Designing an antibody Fv against a bacterial VRR-NUC domain-containing protein

The standout residue at this site on the VRR-NUC domain-containing protein was an exposed helical leucine, approached by both antibody chains. Every structure and outcome below came from prediction rather than measurement, so real binding may differ.

Target sequence: MPGLERDATRWGRRTVTASRCPDDRISEKAFSQLVVDLAHLLGWSVYRTWLSVRSPAGFPDLVLAKPGRPLILAELKSERGRLSPAQEQWLAVLRQVPGIAVFVWRPSDWDAIVAVLQGVGDGAAP

Starting Fv: VH: DVQLVESGGGLVQPGGSLRLSCTVSGITFRINFFTWVRQAPGKGLEYIGYIYSGDGTNYADSVKGRFTISKDTSKNTVYLQMNSLRAEDTAVYYCARLSLRPRAFDLWGQGTLVTVSS VL: DIQMTQSPSTLSASVGDRVTITCQSSQNINDGNNFSWYQQKPGKAPKLLIYWASRLQSGVPSRFSGSGSGTEFTLTISSLQPDDFATYYCAGYDSGSGFTFGQGTKLEIK

The predicted pose of the binder on its target:
């Protein structure tokens, strides 16, 4: 049954270079706002760490909280954006912390992001 | 030049099924949110549900378990699958874009009529 | 579920009149982004008029205004024009129950 892998997996394999199409790309800023707006729609509280002068270098861009759900820490990147060494270091530490979910999200992950925030795919990420 | 065009309306008997389509052009389909809203003759607007990934997950109580919203990104099309239709499902069915900022239905199709009658 | 109750259900008015339509929600709408107003003419799809409770959508004449917060919202037309005879709907959003429209206010020529 292809229901769990509907469009994202099979579509991506057929269009291997689809993520490189410049006309469909979204800026990191626009992507970040889209994720924040989705999270608010779905009842999450959102903290945007880059709005704080006290955030240490490389800490994930978003902290997302909702009662009954694991705390989410997400680094947001454009499709081609690279993680800085500071970001990689923070992610490595955070992924070892039990009870939280840690992600690096790109526009191509949209369907997975939606599933996580809706609760369909939450708890799958270790 | 943004358009939402509904199709698939018509006459169907009670207990029957019908699938409506909403074809979208002029905006990036995958990252936009779409909704179905219906209006019975002489009555007000009734929200049905929305979709942005996979199957729709937010439905009005009046249609839960009978209606399913889905999409096919390759065809820029949103679907409304309606099962176990009843006379009270007779309405014009609108497709609309749900904007997130502002949170509102800022783009609408012209609607397609569904008549449920024996 | 959030419920939206409009009043009046029908309003008769003349060109030039000031008209006020109210919408009351069954629960507090804490974020004005969760409230909007729509206009619908017979045989046509609805159009967004007011978003964020009080901001005009592009192309909407300045005679329209919205106000309110919490559980009570108003739509005002400061000087009614012939094009304004239509049915008006409010809509509210709640993350648990989704969107709900008010029952509508039909604005008729007197």
């Amino acid at each position: 049954m292809p229901g769990l892998e509907r469009d994202a997996t099979r579509w991506g394999r057929r269009t291997v270079t689809a993520s490189r199409c410049p006309d469909d790309r979204i800026s990191e800023k626009a992507f970040s706002q889209l994720v924040v707006d989705l999270a608010h729609l779905l009842g999450w509280s959102v903290y945007r760490t880059w709005l704080s002068v006290r955030s240490p270098a490389g800490f994930p861009d978003l902290v997302l909280a909702k009662p009954g759900r694991p705390l989410i820490l997400a680094e947001l990147k454009s499709e081609r954006g690279r993680l800085s060494p500071a970001q990689e270091q923070w992610l490595a530490v955070l992924r070892q912390v039990p009870g939280i979910a840690v992600f690096v999200w790109r526009p191509s992950d949209w369907d997975a992001i939606v599933a996580v925030l809706q609760g369909v795919g939450d708890g799958a990420a270790p | 030049d943004v358009q939402l065009v509904e199709s698939g309306g018509g006459l169907v008997q009670p207990g029957g099924s019908l699938r409506l389509s909403c074809t979208v052009s002029g905006i990036t389909f995958r990252i936009n949110f779409f909704t179905w809203v219906r209006q019975a003759p002489g009555k007000g607007l009734e929200y049905i549900g929305y979709i942005y990934s996979g199957d729709g997950t937010n439905y009005a109580d009046s249609v839960k378990g009978r209606f399913t919203i889905s999409k096919d990104t390759s065809k820029n099309t949103v679907y409304l699958q309606m099962n176990s239709l009843r006379a009270e499902d007779t309405a014009v069915y609108y497709c609309a874009r749900l904007s997130l900022r502002p949170r509102a239905f800022d783009l609408w199709g012209q609607g397609t009529l569904v008549t449920v009658s024996s | 579920d959030i419920q939206m109750t409009q009043s009046p259900s029908t309003l008769s008015a003349s060109v030039g009149d000031r008209v006020t339509i109210t919408c009351q929600s069954s629960q507090n709408i804490n974020d004005g982004n969760n409230f909007s107003w729509y206009q619908q003419k017979p045989g046509k799809a609805p159009k967004l008029l007011i978003y964020w409770a009080s901001r005009l959508q592009s192309g909407v004449p300045s005679r329209f205004s919205g106000s309110g917060s919490g559980t009570e919202f108003t739509l005002t037309i400061s000087s009614l024009q012939p094009d304004d005879f239509a049915t008006y709907y409010c809509a509210g959003y709640d993350s648990g129950s989704g969107f709900t429209f008010g029952q509508g206010t039909k604005l008729e020529i007197k």

Numbering runs sequentially along each chain, not by an antibody scheme. That leucine, target Leu41, was initially surrounded by heavy-chain Phe33, Tyr50, Leu100 and Arg103 and light-chain Tyr93. Nearby, heavy-chain Arg101 formed a salt bridge with target Asp37, and heavy-chain Ser53 hydrogen-bonded to target Asp111.

Round 1. The binder bearing heavy-chain tyrosine 52 to methionine and glycine 54 to glutamate was predicted to stick to the target worse than the starting design. In CDR-H2, Tyr52 had covered target Leu38, Leu42 and Val114 and hydrogen-bonded to Gln118, while Gly54 had no lasting contact. The variant could not be placed reliably, so neither swap could be singled out.

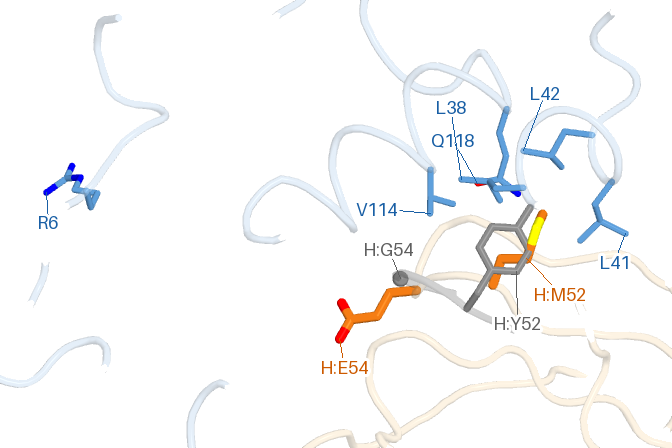
Heavy-chain tyrosine 52 to methionine and glycine 54 to glutamate near target Leu38, Leu42, Val114 and Gln118, with old side chains gray, new ones orange and target residues blue. The close-ups each come from a single predicted structure, whose polar contacts are dashed; some don't hold up in repeat predictions, and the text doesn't count them.

Round 2. Binding was modelled for heavy-chain arginine 30 to isoleucine with light-chain serine 95 to isoleucine, and the pair hurt it. Arg30 in CDR-H1 had only grazed target Pro107, Ser108 and Trp110, and Ser95 in CDR-L3 had brushed target Leu41, Leu42 and Gly43. No dependable pose emerged, and those faint contacts did not explain the loss.

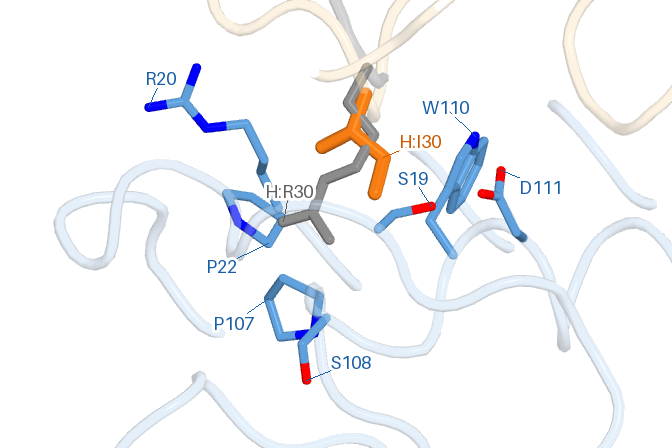
Heavy-chain arginine 30 to isoleucine near target Pro22, Pro107 and Trp110.

Round 3. Judged against the starting design, heavy-chain leucine 100 to tyrosine with arginine 101 to lysine diminished predicted binding. In CDR-H3, Leu100 had rested on target Asp37 and Leu41, beside the Arg101 salt bridge. The ring may have been too bulky, or lysine a poorer partner for aspartate, but the new placement was too uncertain to tell.

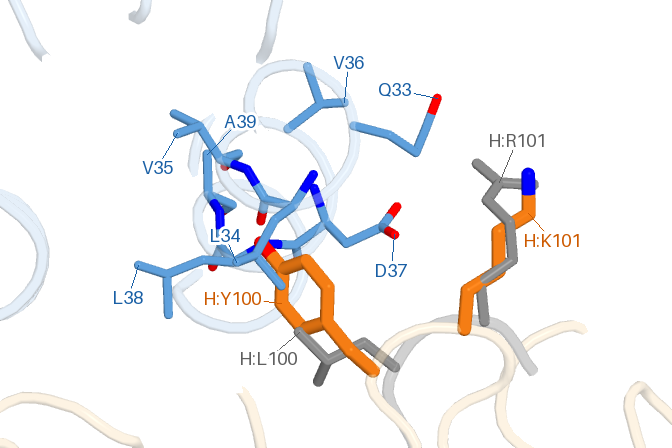
Heavy-chain leucine 100 to tyrosine and arginine 101 to lysine near target Leu34, Asp37 and Leu38.

Round 4. With heavy-chain leucine 100 to arginine alone, the binder was expected to hold the target less well than the starting design. Although target Asp37 offered an opposite charge, no convincing pose resulted. Leucine's nonpolar contact with target Leu41 probably suited this spot better than a long, charged side chain.

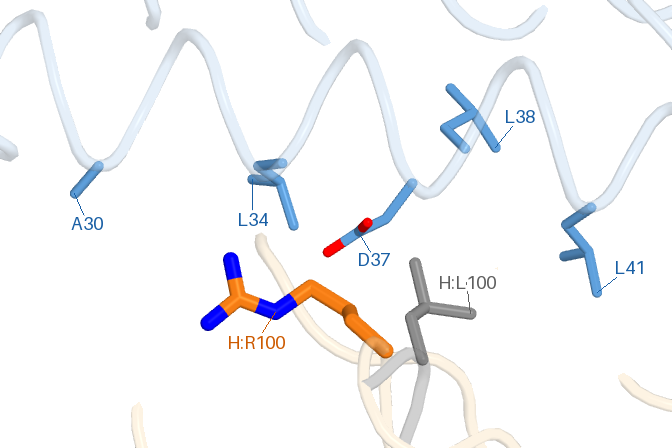
Heavy-chain leucine 100 to arginine beside target Asp37, Leu38 and Leu41.

Round 5. Heavy-chain arginine 30 to serine was evaluated with light-chain tyrosine 93 to histidine, and together they hurt predicted binding. Arg30 had been peripheral, whereas Tyr93 in CDR-L3 had leaned on target Leu41 and hydrogen-bonded to its backbone. Without a trustworthy complex, the cause stayed unresolved.

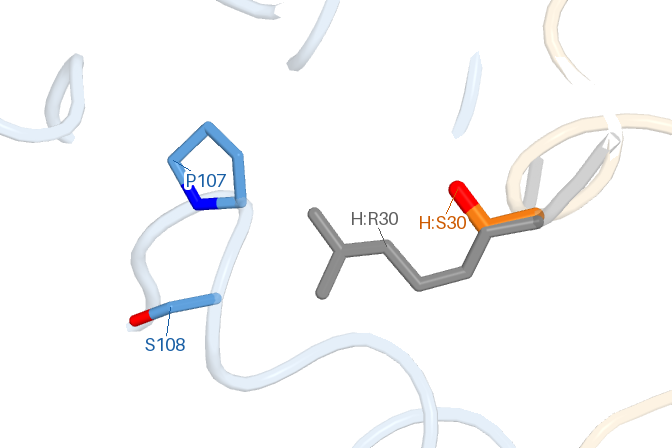
Heavy-chain arginine 30 to serine near target Pro107 and Ser108.

Round 6. Compared with the starting design, heavy-chain tyrosine 52 to phenylalanine left predicted binding about unchanged. Removing the hydroxyl cost the hydrogen bond to target Gln118, and the ring traded target Leu38 for Leu41 while staying on Leu42, Val114 and Gln118. As the pose shifted, heavy-chain Ile31 reached target Trp11 and heavy-chain Tyr50 left target Leu41. The hydrogen bond seemed dispensable, but the swap was not kept.

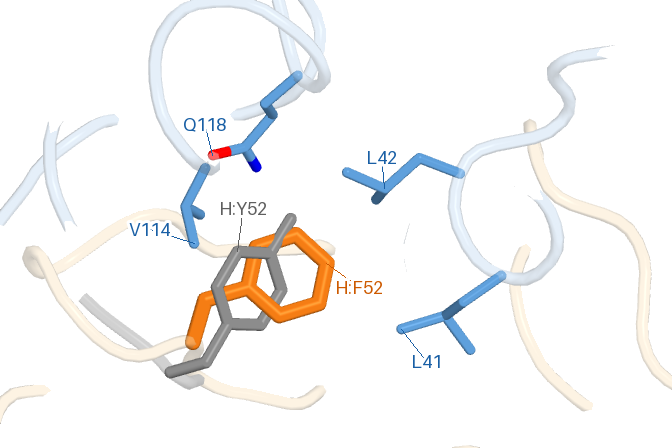
Heavy-chain tyrosine 52 to phenylalanine among target Leu41, Leu42, Val114 and Gln118.

Round 7. The binder carrying heavy-chain tyrosine 52 to glutamate and leucine 100 to arginine was predicted to stick worse than the starting design. Its position on the target was unclear. Both swaps put charges where the old side chains had touched target leucines, and shedding water from those charges would probably be costly.

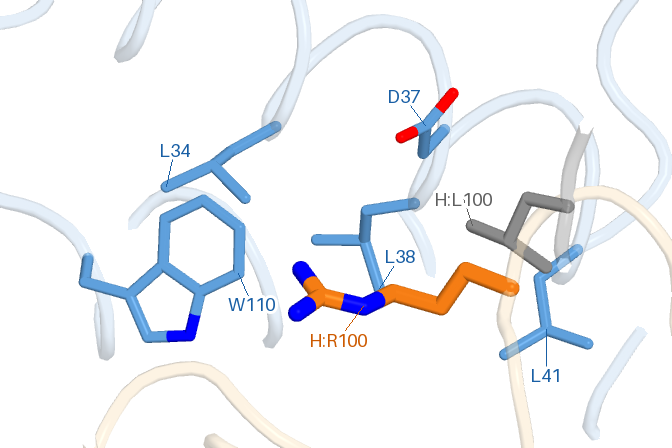
Heavy-chain leucine 100 to arginine near target Leu34, Asp37, Leu41 and Trp110.

Round 8. Binding was computed for heavy-chain tyrosine 52 to leucine with light-chain tyrosine 93 to histidine, and the pair helped it. Leu52 kept target Leu42 and Val114 but gave up Leu38 and Gln118, while His93 preserved both the packing and the backbone hydrogen bond at target Leu41. The pose moved, bringing heavy-chain Arg101 onto target Gln33 and letting heavy-chain Arg103 touch target His40 and hydrogen-bond to the Asp37 backbone. The smaller side chains may have let CDR-H3 settle closer. Both swaps were carried forward.

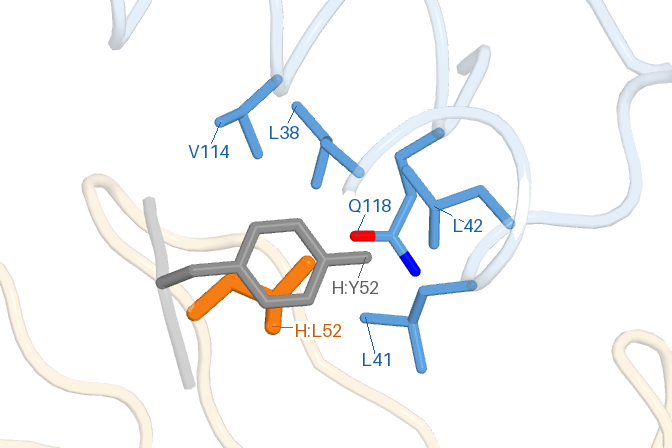
Heavy-chain tyrosine 52 to leucine among target Leu38, Leu42, Val114 and Gln118.

Round 9. Judged against the best design so far, heavy-chain isoleucine 31 to phenylalanine with serine 99 to asparagine greatly improved predicted binding. Ile31 had touched target Pro22, but in a different pose Phe31 lay against target Asp23, Ile26, Leu34 and Trp110, a largely nonpolar patch suited to an aromatic ring. Neither residue at heavy-chain position 99 made a persistent contact. That made the ring a plausible explanation, though the swaps were never separated. Both were kept.

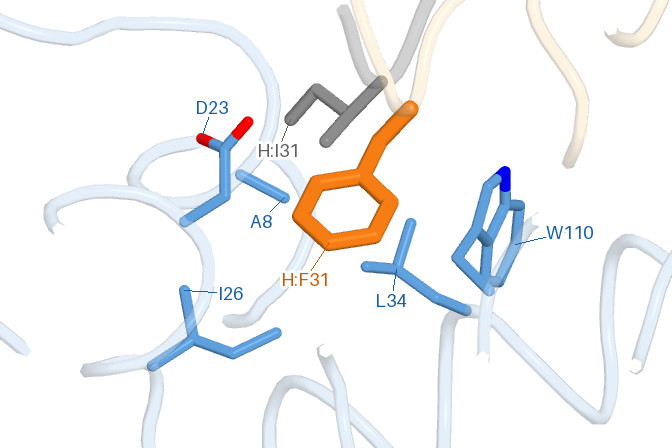
Heavy-chain isoleucine 31 to phenylalanine near target Asp23, Ile26, Leu34 and Trp110.

Round 10. The binder bearing heavy-chain leucine 100 to isoleucine was predicted to stick about as well as the best design so far. In a shifted pose, isoleucine retained target Asp37, Leu38 and Leu41 but lost Trp110. Different branching seemed tolerable at the same size and hydrophobicity. Leucine stayed.

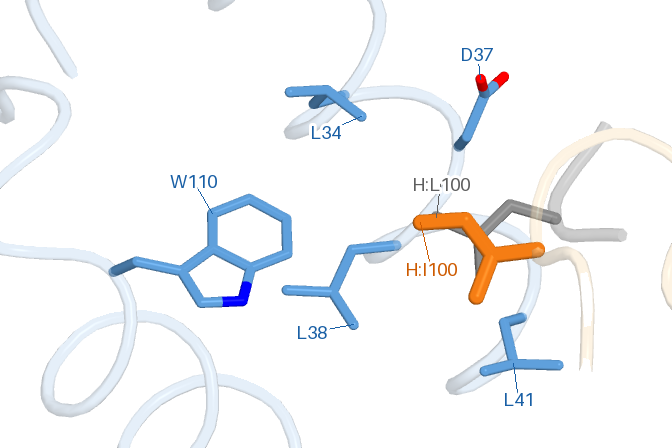
Heavy-chain leucine 100 to isoleucine beside target Asp37, Leu38, Leu41 and Trp110.

Round 11. Heavy-chain arginine 30 to isoleucine was evaluated alone, and it helped predicted binding. By now Arg30 lay against target Asp23 and Trp110, with a salt bridge to Asp24 and a hydrogen bond to the Pro107 backbone. Ile30 instead rested on target Pro22 and Asp23. As the binder shifted, heavy-chain Phe33 gained target Leu34 and heavy-chain Leu52 gained a backbone hydrogen bond to target Trp110, although Leu52 left target Leu42 and heavy-chain Leu98 left target Leu41. The new fit apparently outweighed arginine's polar bonds, and the swap was kept. Round 2 had included it too, but with a second swap and an earlier pose.

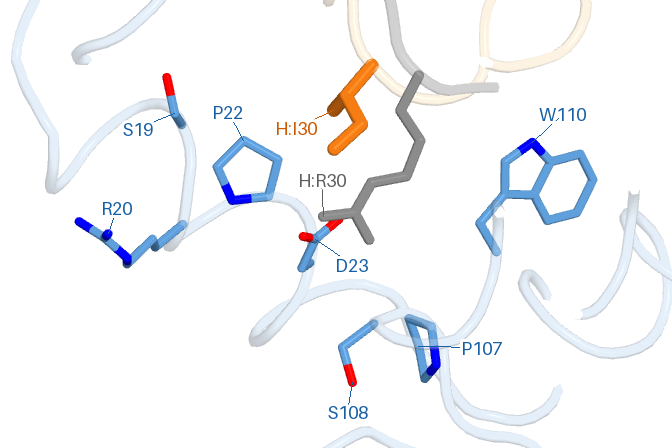
Heavy-chain arginine 30 to isoleucine near target Pro22, Asp23, Pro107 and Trp110.

Round 12. Against the best design so far, heavy-chain isoleucine 30 to alanine with leucine 100 to valine sharply diminished predicted binding. Ala30 no longer held target Pro22 or Asp23, and Val100 kept target Asp37 but lost Leu38. Heavy-chain Leu52 regained target Leu42 but lost its bond to Trp110, while heavy-chain Phe31 and Phe33 slipped off target Pro107 and Leu34, respectively. One or both replacements were probably too short.

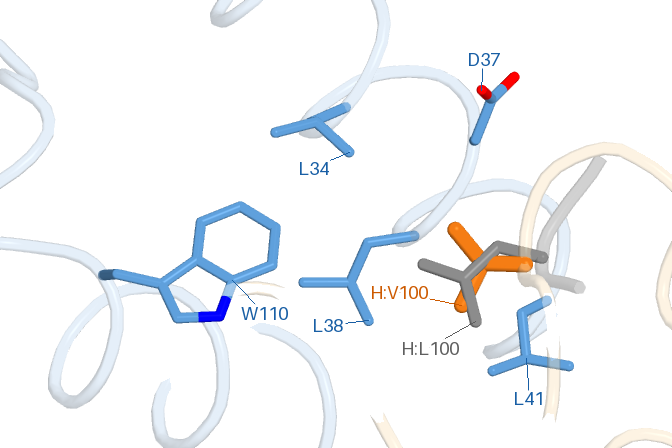
Heavy-chain leucine 100 to valine beside target Leu34, Asp37 and Leu38.

Round 13. With light-chain serine 95 to glycine, the binder was expected to stick worse than the best design so far. Serine's packing against target Leu42 gave way to a backbone-to-backbone hydrogen bond with target Gly43. Light-chain Phe99 gained target Leu41, but heavy-chain Phe31 lost target Asp23 and heavy-chain Phe33 lost target Leu34. The shift seemed to buy light-chain contacts at the expense of CDR-H1.

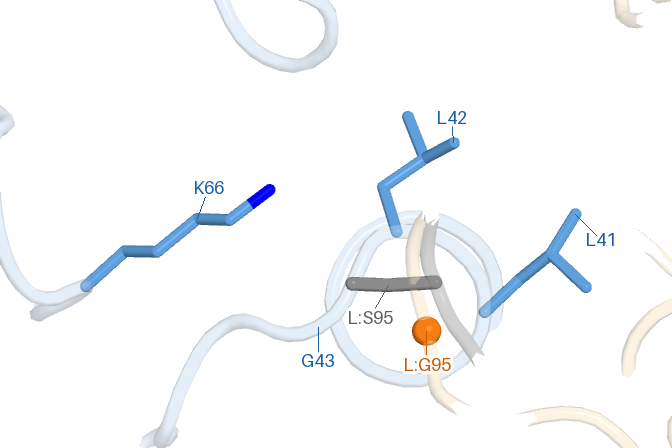
Light-chain serine 95 to glycine near target Leu41, Leu42, Gly43 and Lys66.

Round 14. Binding was modelled for heavy-chain leucine 52 to tyrosine, and this reversion hurt it. Tyrosine kept target Val114 and restored the Gln118 hydrogen bond, but lost Leu41 and the backbone bond to Trp110. Heavy-chain Phe33 moved from target Leu34 to Leu38 and Val114, heavy-chain Leu100 gained target Trp110, and heavy-chain Phe31 lost target Asp23 and Pro107. The larger side chain probably nudged CDR-H1 out of its preferred seat.

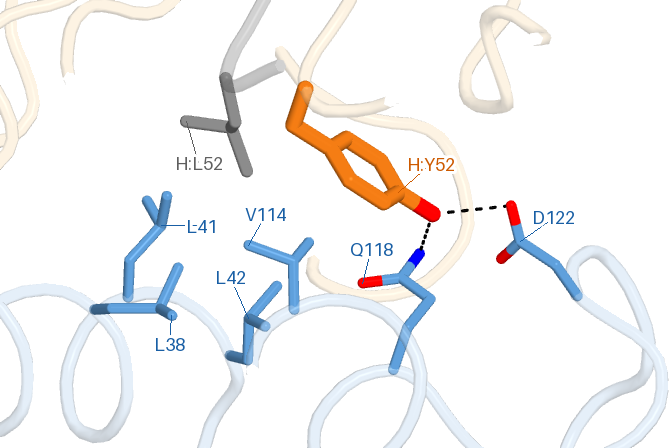
Heavy-chain leucine 52 to tyrosine among target Leu41, Val114 and Gln118.

Round 15. Relative to the best design so far, heavy-chain phenylalanine 31 to methionine with arginine 103 to phenylalanine gave far weaker predicted binding. Phe31 had nestled among target Asp23, Ile26, Leu34, Pro107 and Trp110, and Arg103 had lain on target Leu41. Flexible methionine may have replaced the flat ring poorly, but with paired swaps and no reliable pose, that remained a guess.

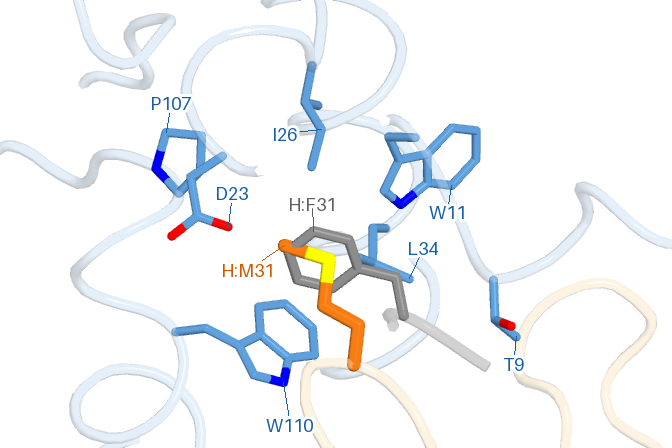
Heavy-chain phenylalanine 31 to methionine near target Ile26, Leu34, Pro107 and Trp110.

The best design overall came from round 11. It combined heavy-chain Ile30, Phe31, Leu52 and Asn99 with light-chain His93, and was predicted to bind far better than the start, with a confidently modelled interface.

Final Fv: VH: DVQLVESGGGLVQPGGSLRLSCTVSGITFIFNFFTWVRQAPGKGLEYIGYILSGDGTNYADSVKGRFTISKDTSKNTVYLQMNSLRAEDTAVYYCARLNLRPRAFDLWGQGTLVTVSS VL: DIQMTQSPSTLSASVGDRVTITCQSSQNINDGNNFSWYQQKPGKAPKLLIYWASRLQSGVPSRFSGSGSGTEFTLTISSLQPDDFATYYCAGHDSGSGFTFGQGTKLEIK

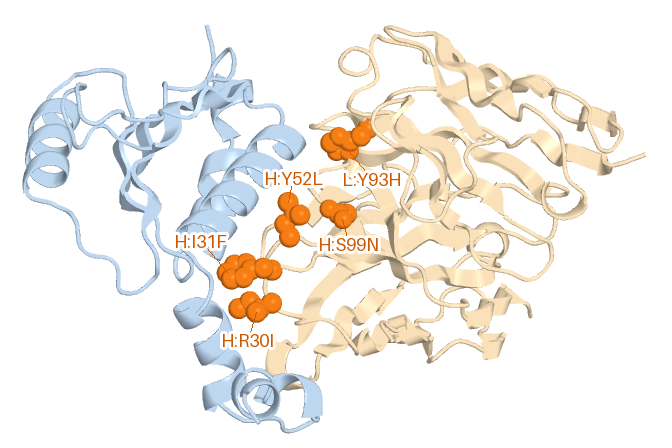
The whole final complex, with the target pale blue, the binder pale orange and side chains that differ from the start as orange spheres.

The predictions favored a mostly hydrophobic binding surface with well-matched side-chain sizes. In the heavy chain, that meant isoleucine at 30 against target Pro22 and Asp23, an aromatic ring at 31 among target Ile26, Leu34 and Trp110, and Phe33 alongside. Leucine was preferred to tyrosine at heavy-chain 52, by target Leu41 and Val114, while leucine or isoleucine suited heavy-chain 100, by target Asp37 and Leu38. Heavy-chain Arg101 also lay on target Asp37, heavy-chain Arg103 and light-chain His93 covered target Leu41, and light-chain Ser95 met target Leu42.

The predictions disfavored arginine at heavy-chain 100, glycine at light-chain 95, and hydrogen bonds gained at the cost of CDR-H1 packing. Paired swaps also argued, less directly, against a charge at heavy-chain 52, shorter side chains at heavy-chain 30 and 100, and giving up the ring at heavy-chain 31.